# Side-chain replacements in a nanobody against a DUF1593 protein

The target is a DUF1593 domain-containing protein from Bacteroidales.

Target sequence: MKKVLFFFFFLTAWSLYSEAQVANEDKHRLIVTTDLGGTDPDDIQSMIHLLLCSNVIDIEGLISSQVWMDDPDKTAKISEVVEQFGEVLPRLNKHAEGDPSLNQLRAIIKRGQPSSNMTGVGQDKDSPGSELIISVVDKKKDQRPVWLAAWGGMNTIAQALWKVKHTRSEKDLKKFTAKIRIYDV

Starting nanobody, numbered sequentially along the chain: EVQLVESGGGLVQPGGSLRLSCAASGSISIFNTMAWYRQAPGKGRELVAGIILVVEKNYADSVKGRFTISRDNAKNTLYLQMNSLRPEDTAVYYCAFEDFVAAGEGEFDYWGQGTLVTVSS

This is the structural model for those sequences.
């Protein structure tokens, strides 16, 4: 009886340890597209919360995407949030490792598509944001999936997919799409 | 192979409402695009509204605030709720489907037969 309970406990502990170890060693790769700076303050709070998790998530893109054709570029608002995060980054580094440098965060802020309609996607409509998505997914040395979180701005993701569809074979398109995960919030 | 079945067209007075439906059948990718186009007599076909990547909605300027596109993902059925209809909305309405991201009329491989909407007193 005691040996059976010990053996069962040992197997369950090993299973839980293995799952935790995998989760701790393999950070998810994430690109966020957002229409940050609209009328919704929750988008700003979500960005701050994400940045506070940057020691356990590899954030590889912060893309300002615009819902309306005449919306102003919102990368300045993303930059403001990143600079505010930078004020606390030295204290975070004191207690945890794996946080990006402020320069790394600045380098991944990109302007996405200027229009949310179907005419804002297609031929000659690449943006720095849509090109960042392609380059991040194309990193050959990193085989982990890339998560694309759309906090608004699905149009920038659509442009990246449109570009790959029209510049690569069906086989290479399938390889690209197999490496991405789209999460719409 | 995707099959599209449209319904809901008809005759309506100005200010009235209609709801169009388009059921898509077959194997469908999560990257699909569905759209409504319309063609008035003597005019080219024009975009009315579309959904890219199943969730991203867009509208022609002429219908914003009056038309609502929606989709039942479980049934792969596209809807167009048309309110405050005007005589200039008179057209044949077409459902369009592409099993990936599509940016314009020429990129849709699958089209319905069309349903006539007539707005007249």

All structures and binding effects here are computed, and none is measured.

Binder F31 rests against target L161, T177, I180 and I182, while binder V54 has no lasting contact. Would F31L with V54S likely compromise the binder's hold? Yes, severely, by prediction. No reliable bound arrangement emerges, so neither replacement can be singled out, and the starting nanobody remains the working design.

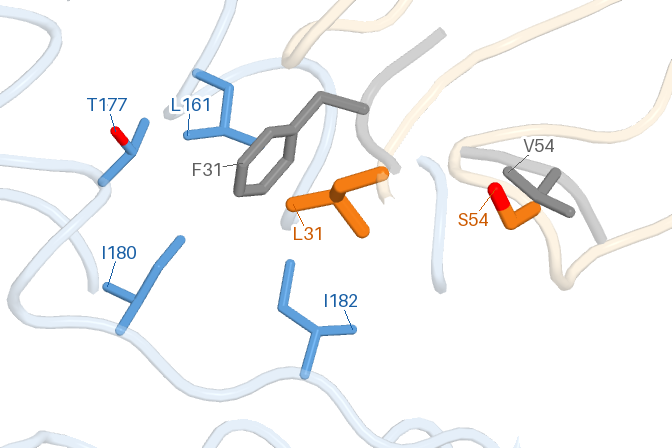
F31L and V54S with target L161, T177, I180 and I182, showing old side chains in gray, new ones in orange and target residues in blue. Here and below, any dashes link polar atoms that lie close in one sampled model; only those that persist from model to model count as bonds in the text.

Binder L53 touches target M154, I157, A158 and L161, binder E56 meets target M154, and binder A103 meets target V121 and W162. Are L53Y, E56F and A103K an upgrade? No, a large predicted downgrade. The nanobody finds no clear placement, perhaps because the larger side chains crowd the target's helix.

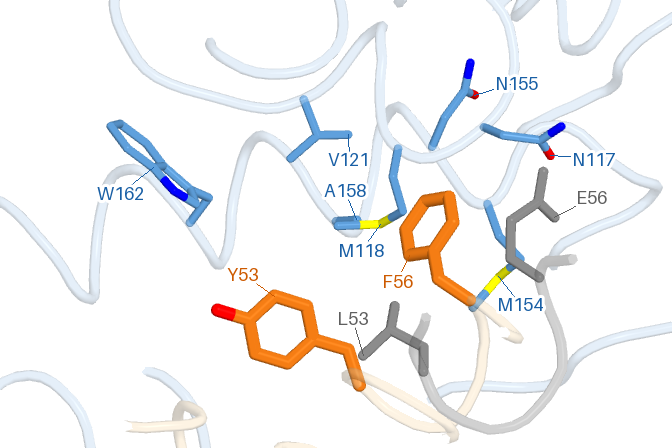
E56F and L53Y with target M118, M154, N155 and A158.

Binder K57 grazes target S116, and binder E98 forms a salt bridge with target K165. Do K57T and E98I weaken binding? Yes, predicted binding falls sharply. The new contacts are uncertain, though a greasy, branched isoleucine may sit poorly near the charged lysine.

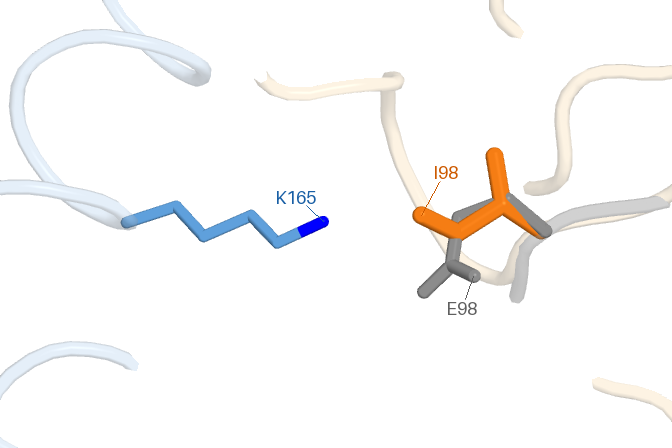
E98I overlaid on the earlier pose, with target K165.

Binder N58 lies against target N117 and M118, binder F100 against target L161, K165, L173 and T177, and binder E107 hydrogen-bonds to target W162. Would N58M, F100W and E107N leave binding unaffected? No, modelled binding drops steeply, with no dependable complex. Tryptophan may be too bulky, or asparagine too short to keep the bond.

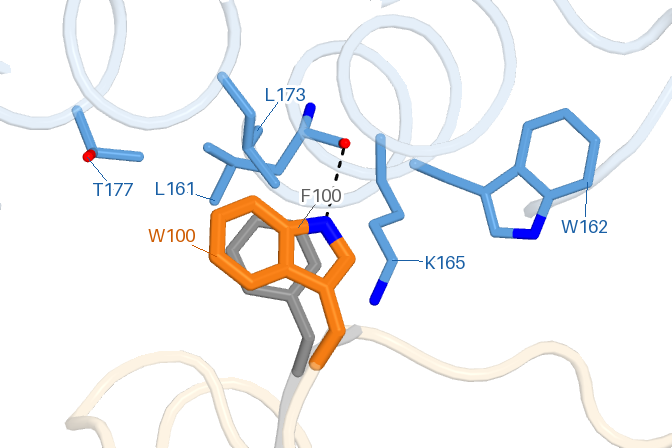
F100W with target L161, K165, L173 and T177.

Binder I52 touches target M118, binder V54 lacks a steady partner, and binder E98 pairs with target K165. Would I52F, V54S and E98S likely compromise the hold? Unlikely; it is predicted to tighten, and this becomes the working design. In CDR2, F52 keeps target M118 and adds N155 and A158, while binder S54 and S98 make no steady contact. The broader ring may outweigh the lost salt bridge, along with the lost contact of binder L53 with target I157 and backbone hydrogen bond of binder V101 to target K165.

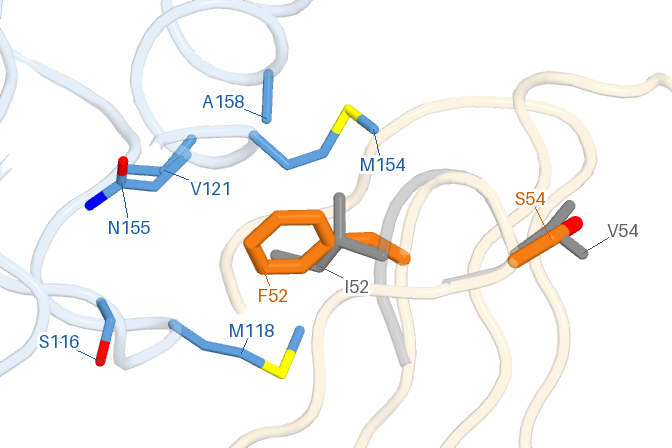
I52F and V54S with target M118, M154, N155 and A158.

Binder F31 covers the target patch around L161 and I182, binder E107 bonds to target W162, and binder F108 touches target M118. Are F31L, E107L and F108G an upgrade? No, a major computed downgrade, without a settled binding position. Leucine cannot make the glutamate's hydrogen bond, and glycine may loosen the CDR3 loop.

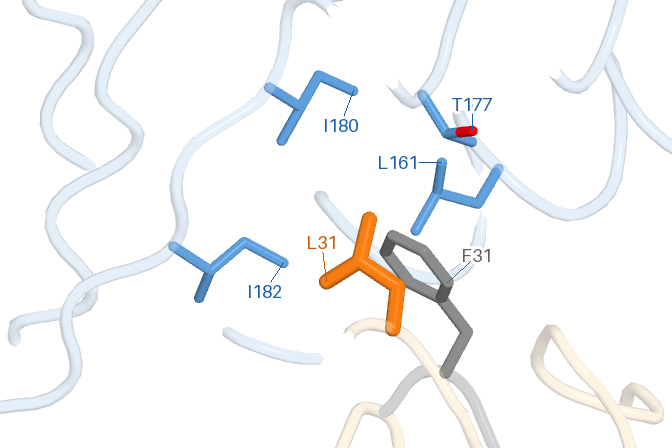
F31L with target L161, T177, I180 and I182.

Binder F31, L53 and F100 surround target L161, and binder D99 brushes target K165. Do F31Y, L53I, D99S and F100M weaken binding? Yes, greatly, in the prediction. No trustworthy complex results, possibly because so much of one hydrophobic cluster is reshaped at once.

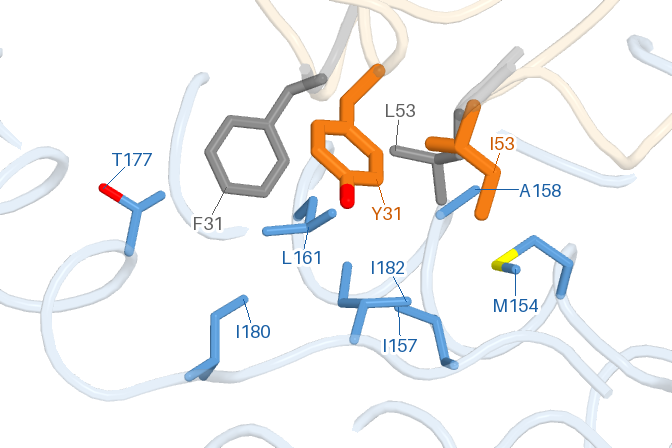
F31Y and L53I overlaid on the earlier pose, with target M154, A158, L161 and I182.

Binder F31 sits on its largely nonpolar patch, binder E56 touches target M154, and binder N58 hydrogen-bonds to the backbone of target N117. Is it true that F31R, E56Q and N58L would leave binding unaffected? No, predicted binding plunges, and the placement becomes uncertain. Arginine would put a charge among greasy residues, and leucine would forfeit the bond, either of which may hurt.

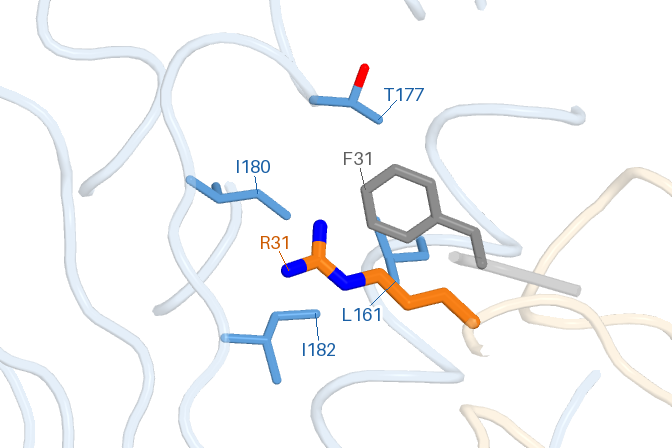
F31R overlaid on the earlier pose, with target L161, T177, I180 and I182.

Binder K57 now has no stable contact, and binder F100 touches target L161, K165, L173 and T177. Would K57P and F100Y likely compromise the hold? Unlikely; the modelled hold tightens, and both join the working design. The nanobody shifts, leaving Y100 against target K165 and L173, and P57 just brushing target N117. Binder S54 gains hydrogen bonding to target D184, while binder V55 leaves D184 and picks up target N117 and M118. Binder F52 and L53 lose target N155 and L161, respectively. Proline may stiffen CDR2, and tyrosine may suit the polar surroundings of the lysine, but their effects cannot be separated.

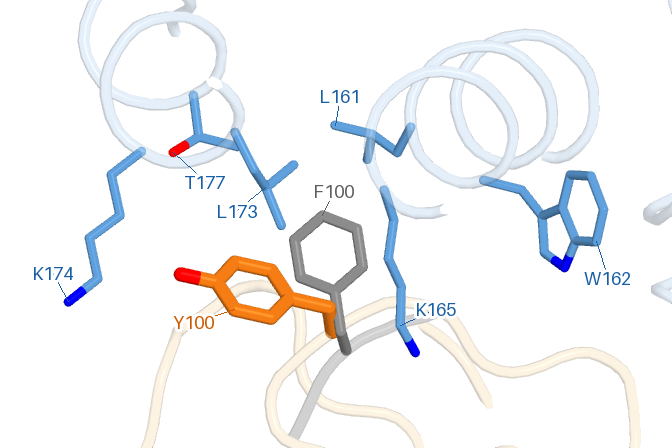
F100Y with target L161, K165, L173 and T177.

Binder F31 still covers its patch, binder F52 touches target M118 and A158, and binder A103 meets target V121. Are F31V, F52S and A103D an upgrade? No, a steep predicted downgrade, with no convincing fit. Removing both rings probably strips away packing, while aspartate brings charge beside a nonpolar valine.

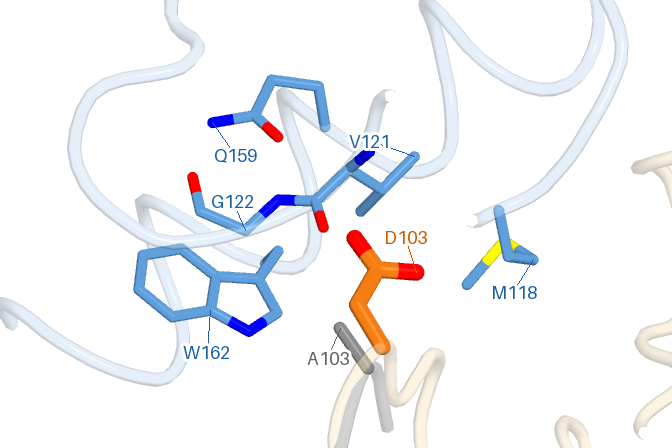
A103D overlaid on the earlier pose, with target M118, V121 and W162.

Binder S54 bonds to target D184, binder N58 touches target N117, binder Y100 lies on target K165 and L173, and binder A102 skims target M118. Do S54R, N58Q, Y100D and A102Y weaken binding? Yes, computed binding is far weaker, and the contacts are unresolved. Although the new charges look complementary to target D184 and K165, side-chain size and shape may matter more here.

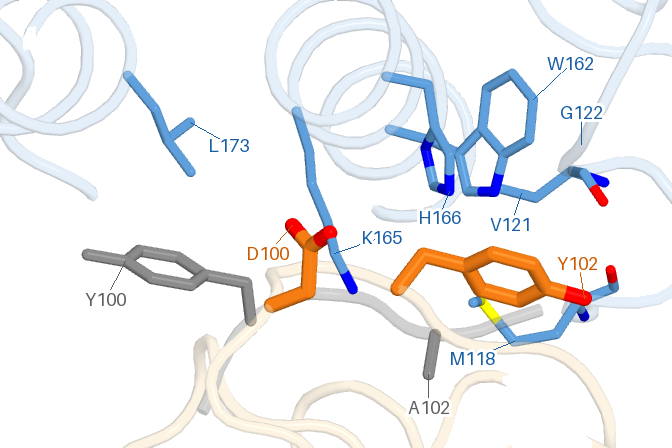
Y100D and A102Y overlaid on the earlier pose, with target M118, W162, K165 and L173.

Binder V55 nestles among target N117, M118, M154 and N155, while binder V101 touches target L161 and W162 and again bonds through its backbone to K165. Would V55F and V101Y leave binding unaffected? No, it is expected to drop heavily. No clear bound position appears, suggesting that these sites lack room for aromatic rings.

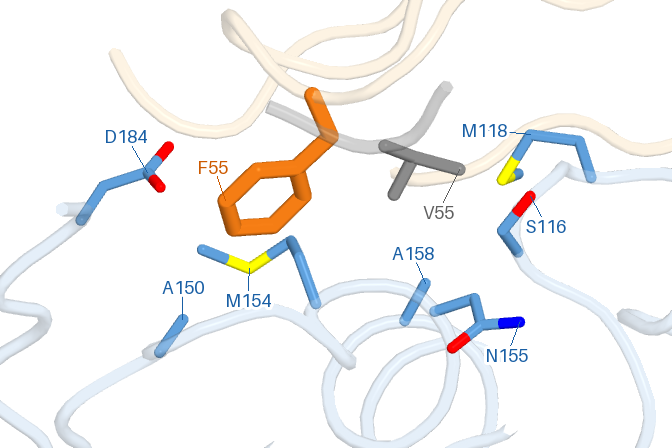
V55F overlaid on the earlier pose, with target M118, M154, N155 and D184.

Binder F52 meets target M118 and A158, while binder Y100 and V101 together cover target L161, W162, K165 and L173. Would F52Y, Y100W and V101S likely compromise the hold? Yes, badly, in a prediction that yields no reliable complex. The added hydroxyls may be costly to bury, and tryptophan may again be too large.

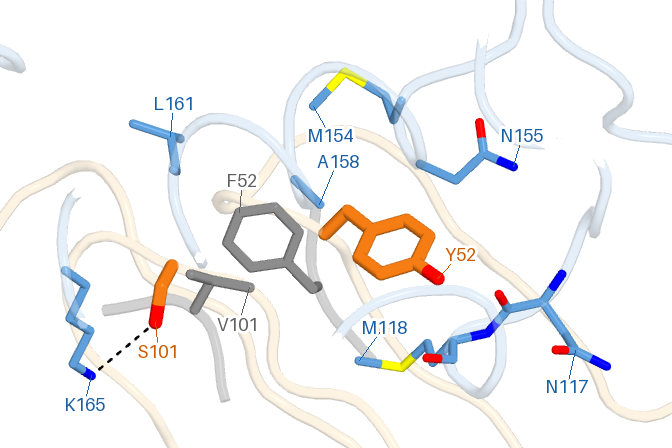
F52Y and V101S with target M118, A158, L161 and K165.

Binder F31 occupies its usual patch, binder S54 and E107 bond to target D184 and W162, respectively, and binder S98 grazes target K165. Are F31I, S54G, S98P and E107R an upgrade? No, a large modelled downgrade, with the placement undetermined. Losing the hydroxyl at 54 and reversing the charge at 107 could disrupt the polar contacts.

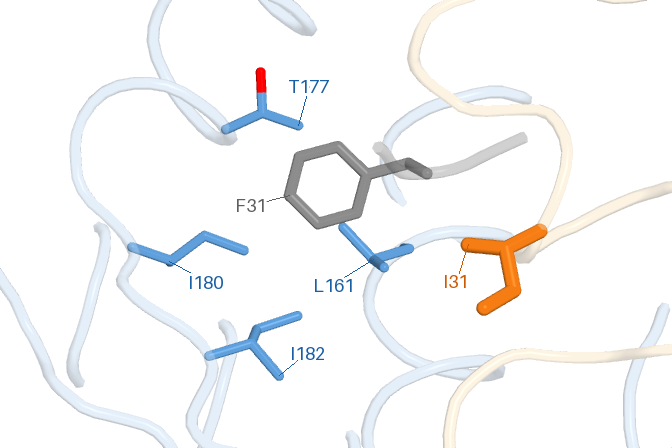
F31I overlaid on the earlier pose, with target L161, T177, I180 and I182.

Binder S54 bonds to target D184, binder N58 touches target N117, and binder V101 rests on target L161 and W162. Do S54V, N58V and V101I weaken binding? Yes, predicted binding is much weaker. V54 lies against target M154 and D184 without hydrogen bonding, V58 touches target M118 and T119, and I101 adds target V121, which binder A103 loses. Binder E107 also gains a bond to target H166. The added contacts may fail to repay the cost of covering a charged aspartate with a nonpolar group.

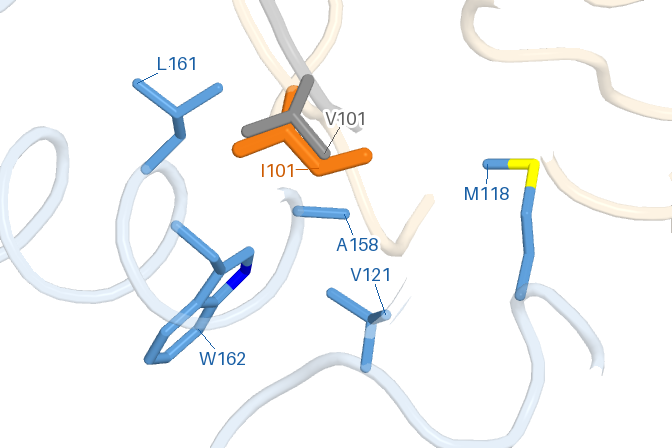
V101I with target V121, L161 and W162.

Binder F31 touches target L161, T177, I180 and I182, binder L53 and A103 meet target M154 and V121, respectively, and binder G106 has no steady partner. Is it true that F31L, L53M, A103P and G106D would leave binding unaffected? No, predicted binding rises, and all four enter the working design. L31 keeps only target L161, M53 adds target D184, P103 adds target W162, and D106 makes no lasting contact.

Elsewhere, binder F52 reaches target M154, binder Y100 hydrogen-bonds to the backbone of target L161, and binder E107 bonds to target H166 while giving up its packing against W162. Binder V101 loses its bond to target K165. Flexible methionine and rigid proline may improve the fit enough to offset the smaller residue at 31. F31L also appears in two failed trials, so its companions evidently matter.

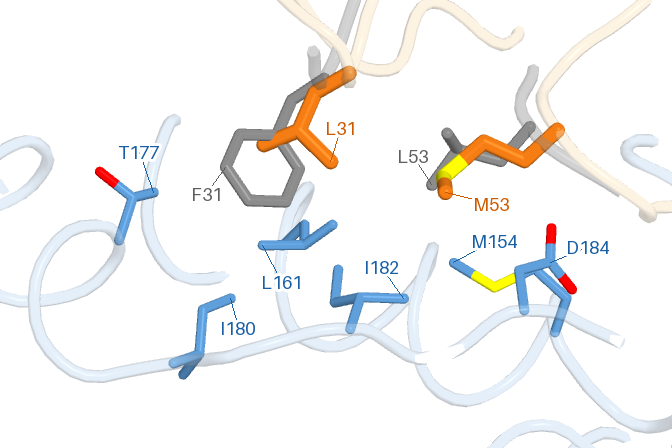
F31L and L53M with target M154, L161, I182 and D184.

Which design is best overall? This last one, with a confidently modelled interface and predicted binding far better than at the start. It carries F31L, I52F, L53M, V54S, K57P, E98S, F100Y, A103P and G106D.

Final sequence: EVQLVESGGGLVQPGGSLRLSCAASGSISILNTMAWYRQAPGKGRELVAGIFMSVEPNYADSVKGRFTISRDNAKNTLYLQMNSLRPEDTAVYYCAFSDYVAPGEDEFDYWGQGTLVTVSS

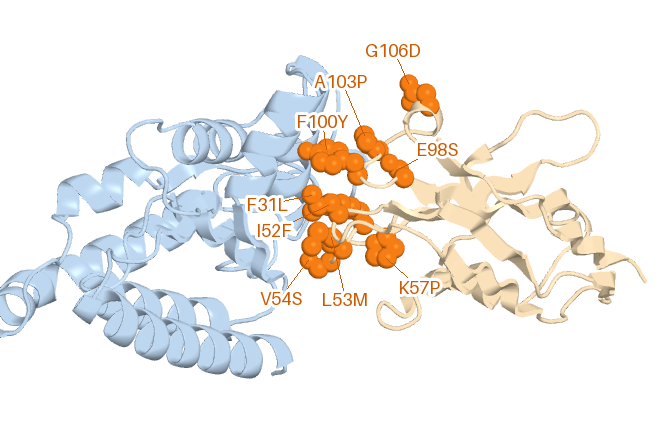
The whole final complex, with the target pale blue, the binder pale orange and side chains that differ from the start as orange spheres.

What does this target want from a binder? Because the replacements come in groups, preferences at single positions are inferences. In CDR2, the predictions favor hydrophobic F52, M53 and compact V55 over target M118, M154 and A158. Polar residues complete that surface, with binder S54 bonding to target D184, binder E56 bonding to target S116, and binder N58 resting on target N117.

In CDR3, they favor tyrosine at 100 against target L161, K165 and L173, small nonpolar residues at 101 and 103 around target W162, and glutamate at 107 bonding to target W162 and H166. In CDR1, a nonpolar residue at 31 covers target L161, and leucine can suffice. The starting salt bridge to target K165 appears dispensable. The predictions disfavor combinations that put rings at binder 55 or 101, tryptophan at 100 or charges at 31, 100 or 103, and those that give up S54 once it bonds to the target or replace N58 or E107.